Designing a minibinder for the Fe-S cluster assembly protein HesB

Target sequence: MMQQLKSKIFLRDEAKAWLNRHNGGSEVIRVVPSYAPVGHQCYELYTAYDQTGENLGRVLFDSDGYWIYDGDDLNVIEQEQVAKFIINYVEVL

Starting binder sequence: EKLFIKLILKILLRNGTASAGKGGKRLRFELEEDDDGDNVYLRVYYYDEDGESIDEYIVNKNDEEKLFSIIKKFVKKFKAQ

In silico complex, binder last:
């Protein structure tokens, strides 16, 4: 029986992602797993340059891997970068 | 599916815009008021590898059933591909 990749939990712990911003610069952000309904996944996004970090919104995935962005700080291209990072994340042992 | 559409509607009403995607395909909804004051428009941006398409509807923010119906139509199309 083939295992479905879309049923995989992408991140179990916080990870840092490199994000190319619309202004031409780049920054590291924190991607933090948070509560989601069964079969869905939710990741809160924060800036990484101080302890408090500014909330950049959240990305929610359904069981089929479709994402929704909830926030107003990222454009669609930035949202896609975050979603690709999460889906393609490989944990280091 | 119904939860996905409800989330998009909730985000759209709160932020004036909501986006969804998978792979290289993206779907964005935007509410915009006319500068002349009387109309609210729902714009639907559908983006894939062939390009961008835009649809537009005159809407009422308080008619959530109509907004849900329009969002559902495009989400079904988006997920069918």
């Amino acid at each position: 029986m083939m295992q479905q990749l879309k049923s995989k939990i992408f991140l179990r712990d916080e990870a840092k992602a490199w994000l190319n911003r619309h202004n031409g610069g780049s920054e590291v952000i924190r991607v933090v797993p948070s509560y989601a309904p069964v079969g869905h996944q939710c990741y809160e996004l924060y800036t990484a340059y101080d302890q408090t970090g500014e909330n950049l919104g959240r990305v929610l995935f359904d069981s089929d891997g479709y994402w929704i962005y909830d926030g107003d700080d990222l454009n669609v291209i930035e949202q896609e970068q975050v979603a690709k990072f999460i889906i393609n994340y490989v944990e280091v042992l | 599916e119904k939860l996905f559409i409800k989330l998009i509607l909730k985000i759209l009403l709160r932020n004036g815009t909501a986006s969804a995607g998978k792979g290289g395909k993206r779907l964005r909804f935007e509410l915009e008021e006319d500068d002349d004051g009387d109309n609210v428009y729902l714009r639907v941006y559908y983006y894939d590898e062939d390009g961008e398409s835009i649809d537009e509807y005159i809407v009422n923010k308080n008619d959530e059933e109509k907004l849900f119906s329009i969002i559902k139509k495009f989400v079904k199309k988006f997920k069918a591909q």

All structures and effects described here come from computational prediction, and real binding may differ.

1. What does I11A+K79R, in the binder's first and second helices, do to the starting design?

Result: The pair is predicted to boost binding and becomes the incumbent. A11 still rests against target D70. R79 keeps the lysine's contacts with target D62 and Y66 and adds a salt bridge to D64, plausibly through its broader charged group. Binder L7 also gains packing on target L60, and neither substitution can take sole credit.

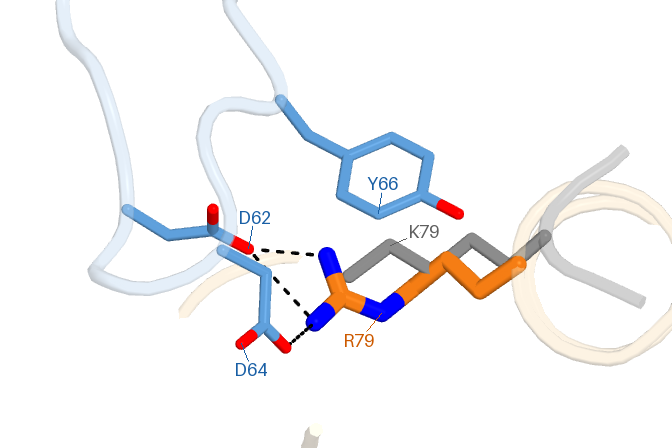
K79R near target D62, D64 and Y66, with the old side chain gray, the new one orange and target residues blue. These views use one predicted model apiece and draw its polar contacts as dashes; the text counts only contacts that most of the models share.

2. How does F4L+K22E, in the binder's first helix and first strand, compare with the incumbent?

Result: It ranks far worse, with no reliable bound arrangement. In the incumbent, F4 lies against target D62, Y66 and I68, while K22 hydrogen-bonds to the backbone of target D64 and touches G65 and Y66. Leucine offers less surface, and glutamate may be repelled by the nearby aspartates.

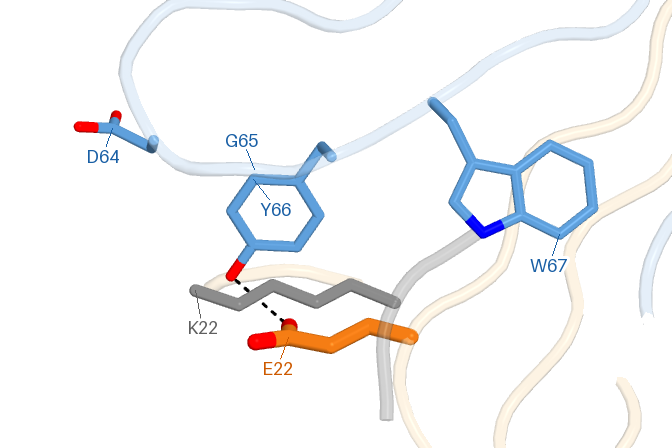
K22E beside target D64, G65, Y66 and W67.

3. What follows from L3Y+R14N, at opposite ends of the binder's first helix?

Result: A large predicted loss. Y3 touches target P37 and H40 as leucine did, but N14 makes no lasting contact. Losing the salt bridge to target D70 is a likely cause, even though R14 also sits near the like-charged target R58.

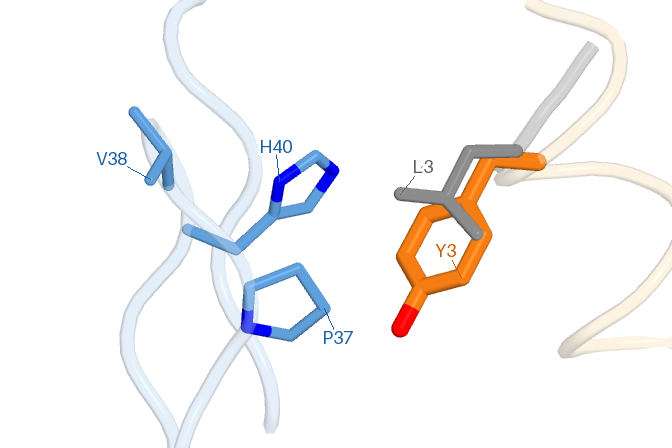
L3Y beside target P37, V38 and H40.

4. How does the binder fare with the smaller side chains of F4A+K22S?

Result: It ranks far worse, and its placement is uncertain. Alanine probably cannot cover target Y66 and I68, and serine may be too short to reach the D64 backbone. As in step 2, the effects cannot be separated.

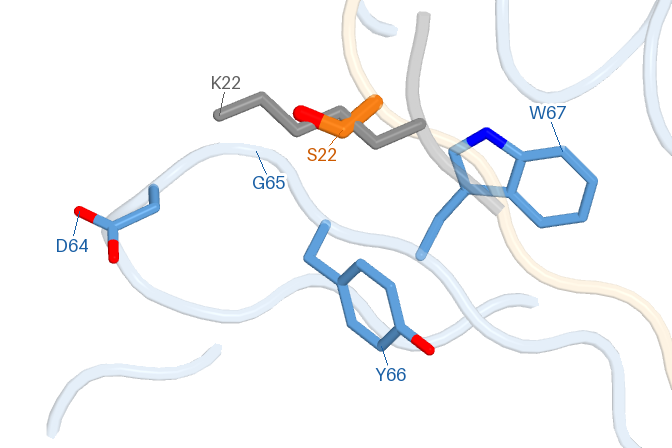
K22S beside target D64, G65, Y66 and W67.

5. What is the effect of G21A+R79M, in the binder's first strand and second helix?

Result: It is predicted to diminish binding. Neutral M79 stays against target Y66 but forfeits the salt bridges to D62 and D64. A21 still pairs with the backbone of target W67 and now packs against that residue, while binder S19 loses its backbone hydrogen bond to target Y69. The added methyl may disturb the strand pairing.

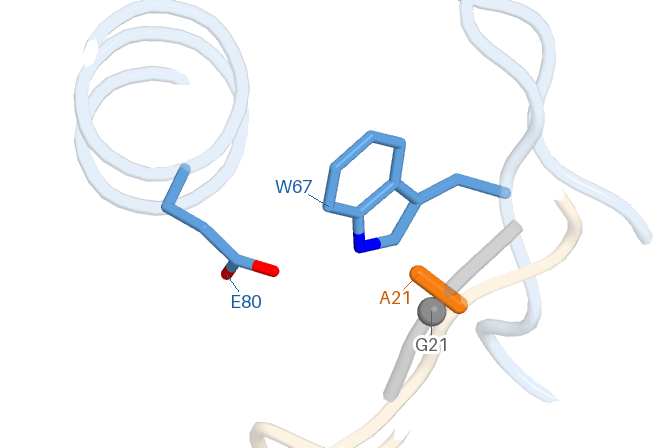
G21A beside target W67 and E80.

6. What happens with G21M+F78D, in the same strand and helix?

Result: The design ranks far worse and cannot be placed with confidence. Methionine may crowd the spot where binder G21 meets target W67. Aspartate replaces the ring that lay against target Y66 and brings negative charge toward an acidic patch.

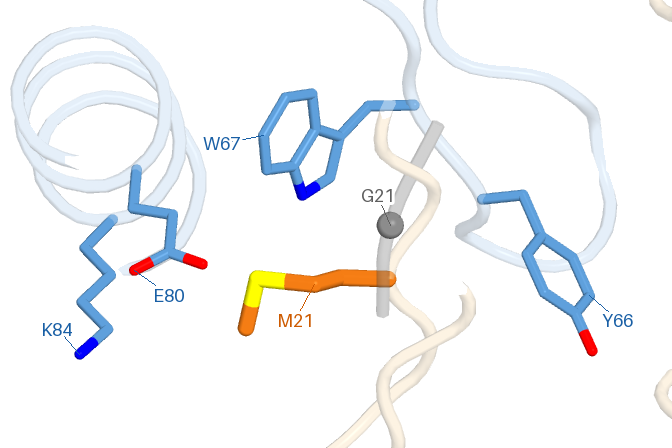
G21M among target Y66, W67, E80 and K84.

7. How does A11H+G21L, which enlarges two small binder residues, perform?

Result: The predicted loss is large, and no dependable complex emerges. Histidine may fit poorly against target D70. Leucine, like alanine and methionine before it, could obstruct the close approach to target W67, although position 21 never changes alone.

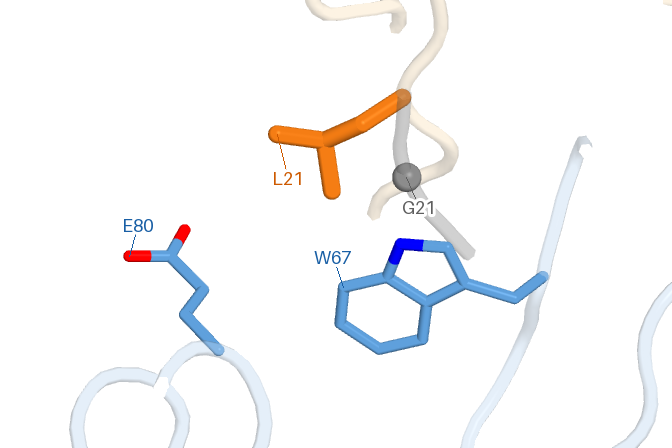
G21L beside target W67 and E80.

8. What comes of F4H+F78V, one substitution in each binder helix?

Result: It is predicted to impair binding. H4 retains the phenylalanine's contacts and adds a hydrogen bond to target H40, but V78 no longer reaches target Y66. Binder R79 also loses its bonds to target D64 and Y66, suggesting that the second helix sits less snugly.

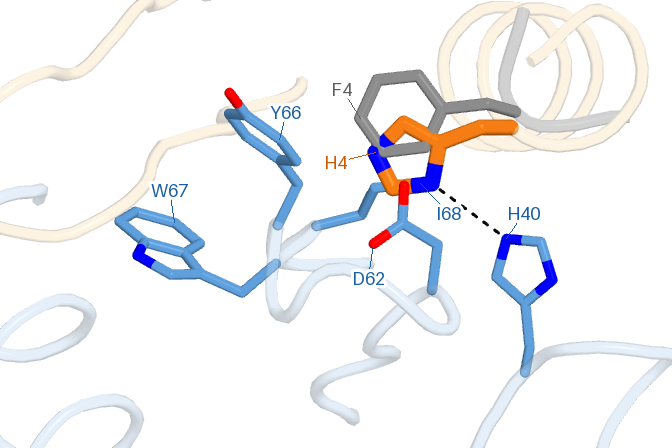
F4H among target H40, D62, Y66, W67 and I68.

9. Where does E1Y+A20M, at the binder's N-terminus and in its first strand, rank?

Result: Worse than the incumbent. Neither residue at position 1 holds on to the target. A20 only grazes target W67 and I68, and M20 merely extends that light contact to Y66. The backbone of binder R79 loses its hydrogen bond to target Y66, but the contacts give no clear explanation.

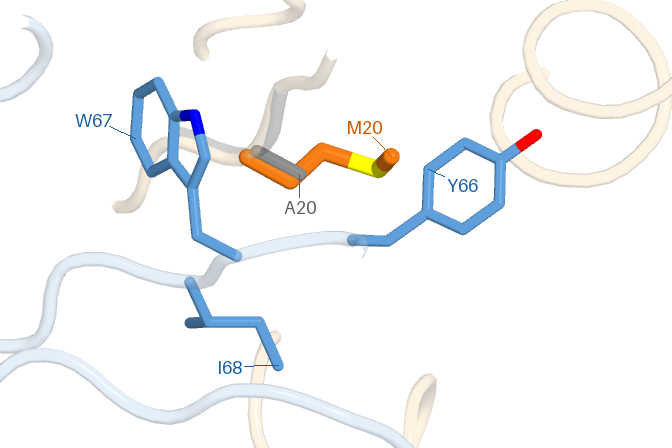
A20M near target Y66, W67 and I68.

10. What does L3P+N15K do in the binder's first helix?

Result: It is predicted to diminish binding sharply, leaving the bound position unresolved. Proline may distort the helix where L3 meets target P37 and H40. Lysine suits target D70 in charge, but may not reproduce the short asparagine's hydrogen bond to it or its fit against G71.

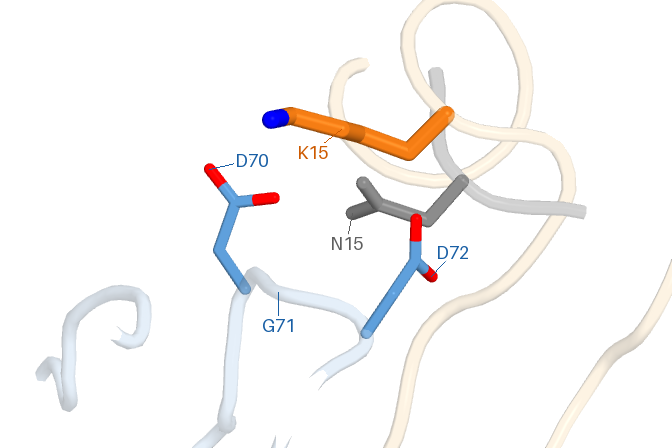
N15K beside target D70, G71 and D72.

11. How does A18S+A20P, within the binder's first strand, turn out?

Result: It ranks far worse, without a trustworthy binding mode. Both alanines only brush the target, A18 at Y69 and A20 at W67 and I68, so the backbone is the likelier issue. Proline lacks an amide hydrogen and could bend the strand that pairs with the target.

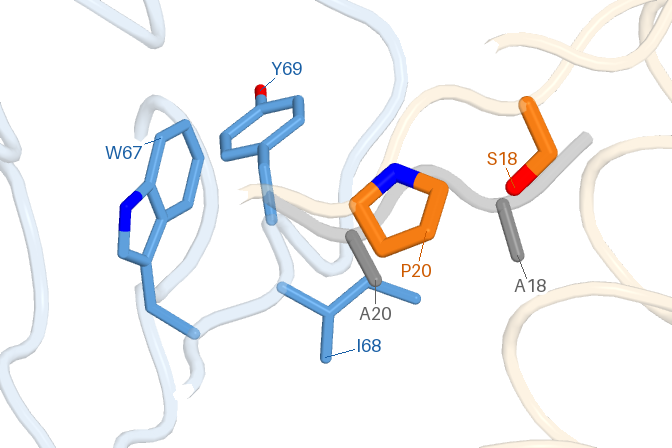
A20P+A18S alongside target W67, I68 and Y69.

12. What is the outcome of placing tyrosines in the binder's first helix and strand with N15Y+S19Y?

Result: A large predicted loss. Y15 lies against target G71 and D72 but gives up the hydrogen bond to D70. Y19 reaches target V76 and Q79 but loses its backbone pairing with Y69, and binder A11 leaves target D70. The new packing apparently fails to compensate.

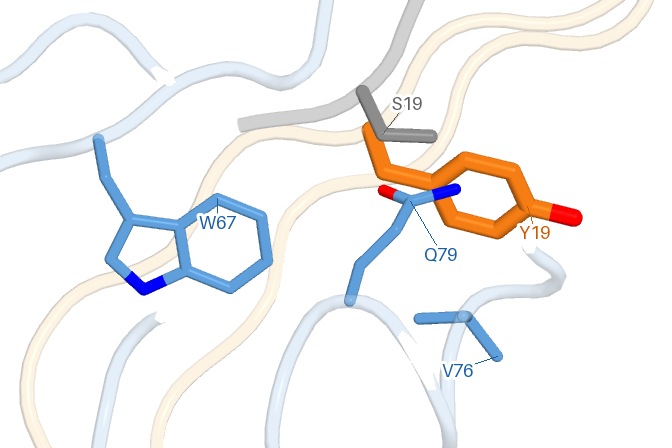
S19Y near target W67, V76 and Q79.

13. How does F4L+R79D, affecting both binder helices, compare?

Result: It ranks far worse, with no credible docking. Aspartate probably meets repulsion from target D62 and D64, which attracted arginine. F4L again shrinks the side chain over target Y66 and I68, so its share of the loss remains unknown.

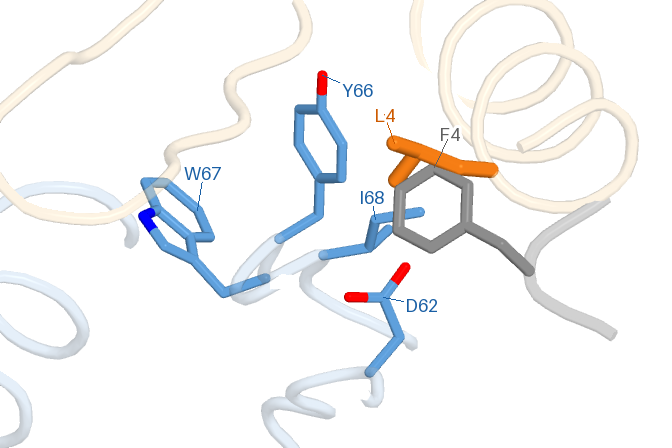
F4L among target D62, Y66, W67 and I68.

14. What happens when the binder carries N15W+S19H?

Result: It is predicted to impair binding. W15 hydrogen-bonds to target D70 and spreads over G71 and D72, while H19 stays paired with target Y69 and touches V76 and Q79. Retaining those bonds may explain why the loss is milder than in step 12, but the contacts do not explain the loss itself.

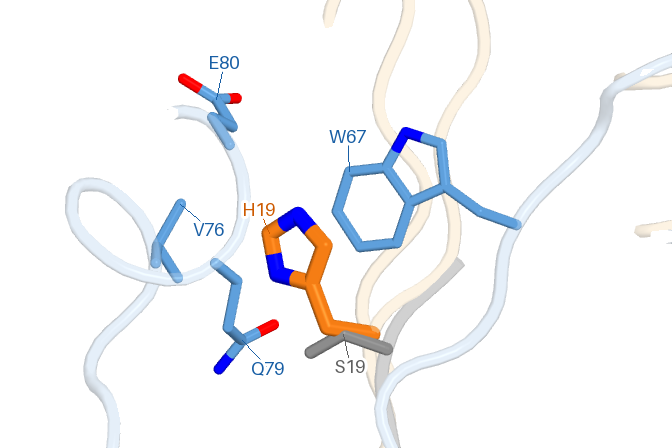
S19H near target W67, V76, Q79 and E80.

15. What does S19T+A20V, at neighboring positions of the binder's first strand, produce?

Result: A predicted gain, making this design the incumbent. T19 keeps the backbone bond to target Y69 and adds packing on W67, which V20 barely brushes. Both residues are beta-branched and may steady the strand. The gain comes even though binder L7 leaves target I68 and binder R79 loses its bridge to target D64.

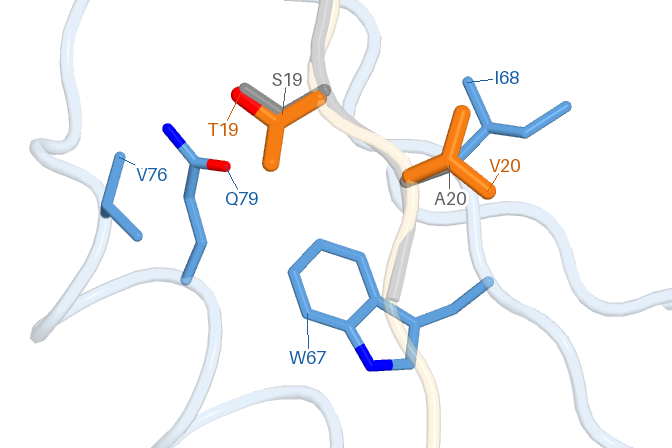
S19T+A20V near target W67, I68, V76 and Q79.

16. How does I8V+R26T, in the binder's first helix and second strand, fare?

Result: Predicted binding is essentially unchanged, so the incumbent stays. V8 still touches target I68. T26 loses the salt bridge to target E80 but keeps packing on V76 and E80 and adds W67, while binder R79 regains target D64. These changes may offset one another.

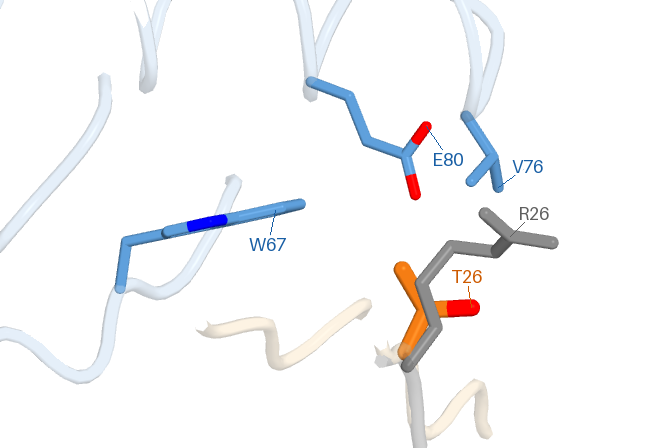
R26T near target W67, V76 and E80.

The best design comes from step 15 and carries I11A+S19T+A20V+K79R. It ranks far better than the start, and its interface is predicted with confidence.

Final binder sequence: EKLFIKLILKALLRNGTATVGKGGKRLRFELEEDDDGDNVYLRVYYYDEDGESIDEYIVNKNDEEKLFSIIKKFVKKFRAQ

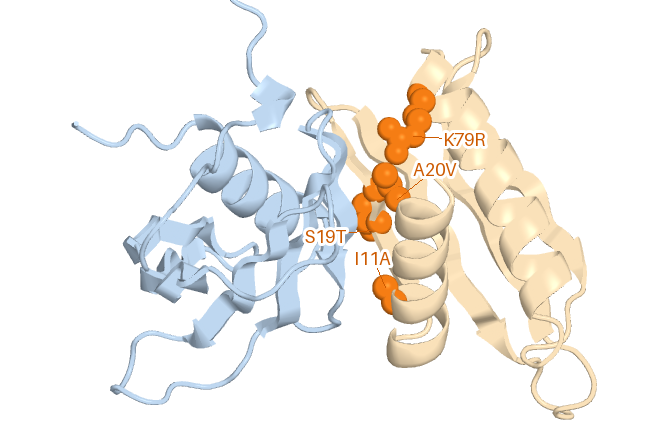
The final complex, with the target pale blue, the binder pale orange and side chains that differ from the start as orange spheres.

The predictions favor a binder strand paired with the backbone of target W67 and Y69, using glycine at binder position 21 and compact, branched residues at 19 and 20. They also favor hydrophobic cover: binder F4 and F78 on target Y66, binder F4 and a branched side chain at 8 on target I68, and binder L3 and L7 against target P37 and H40.

Around that core, the target's aspartates appear to want positive charges and hydrogen-bond donors: binder R79 at target D62, binder K22 at the D64 backbone, and binder R14 and N15 at target D70, where the small binder A11 also fits. The salt bridges to target D64 and E80 look more dispensable.

The predictions disfavor acidic binder residues at 22, 78 or 79, prolines at 3 or 20, replacement of either interface phenylalanine, and bulky side chains at 15 or 19 through 21. Because every step pairs substitutions, these preferences for individual positions remain inferences.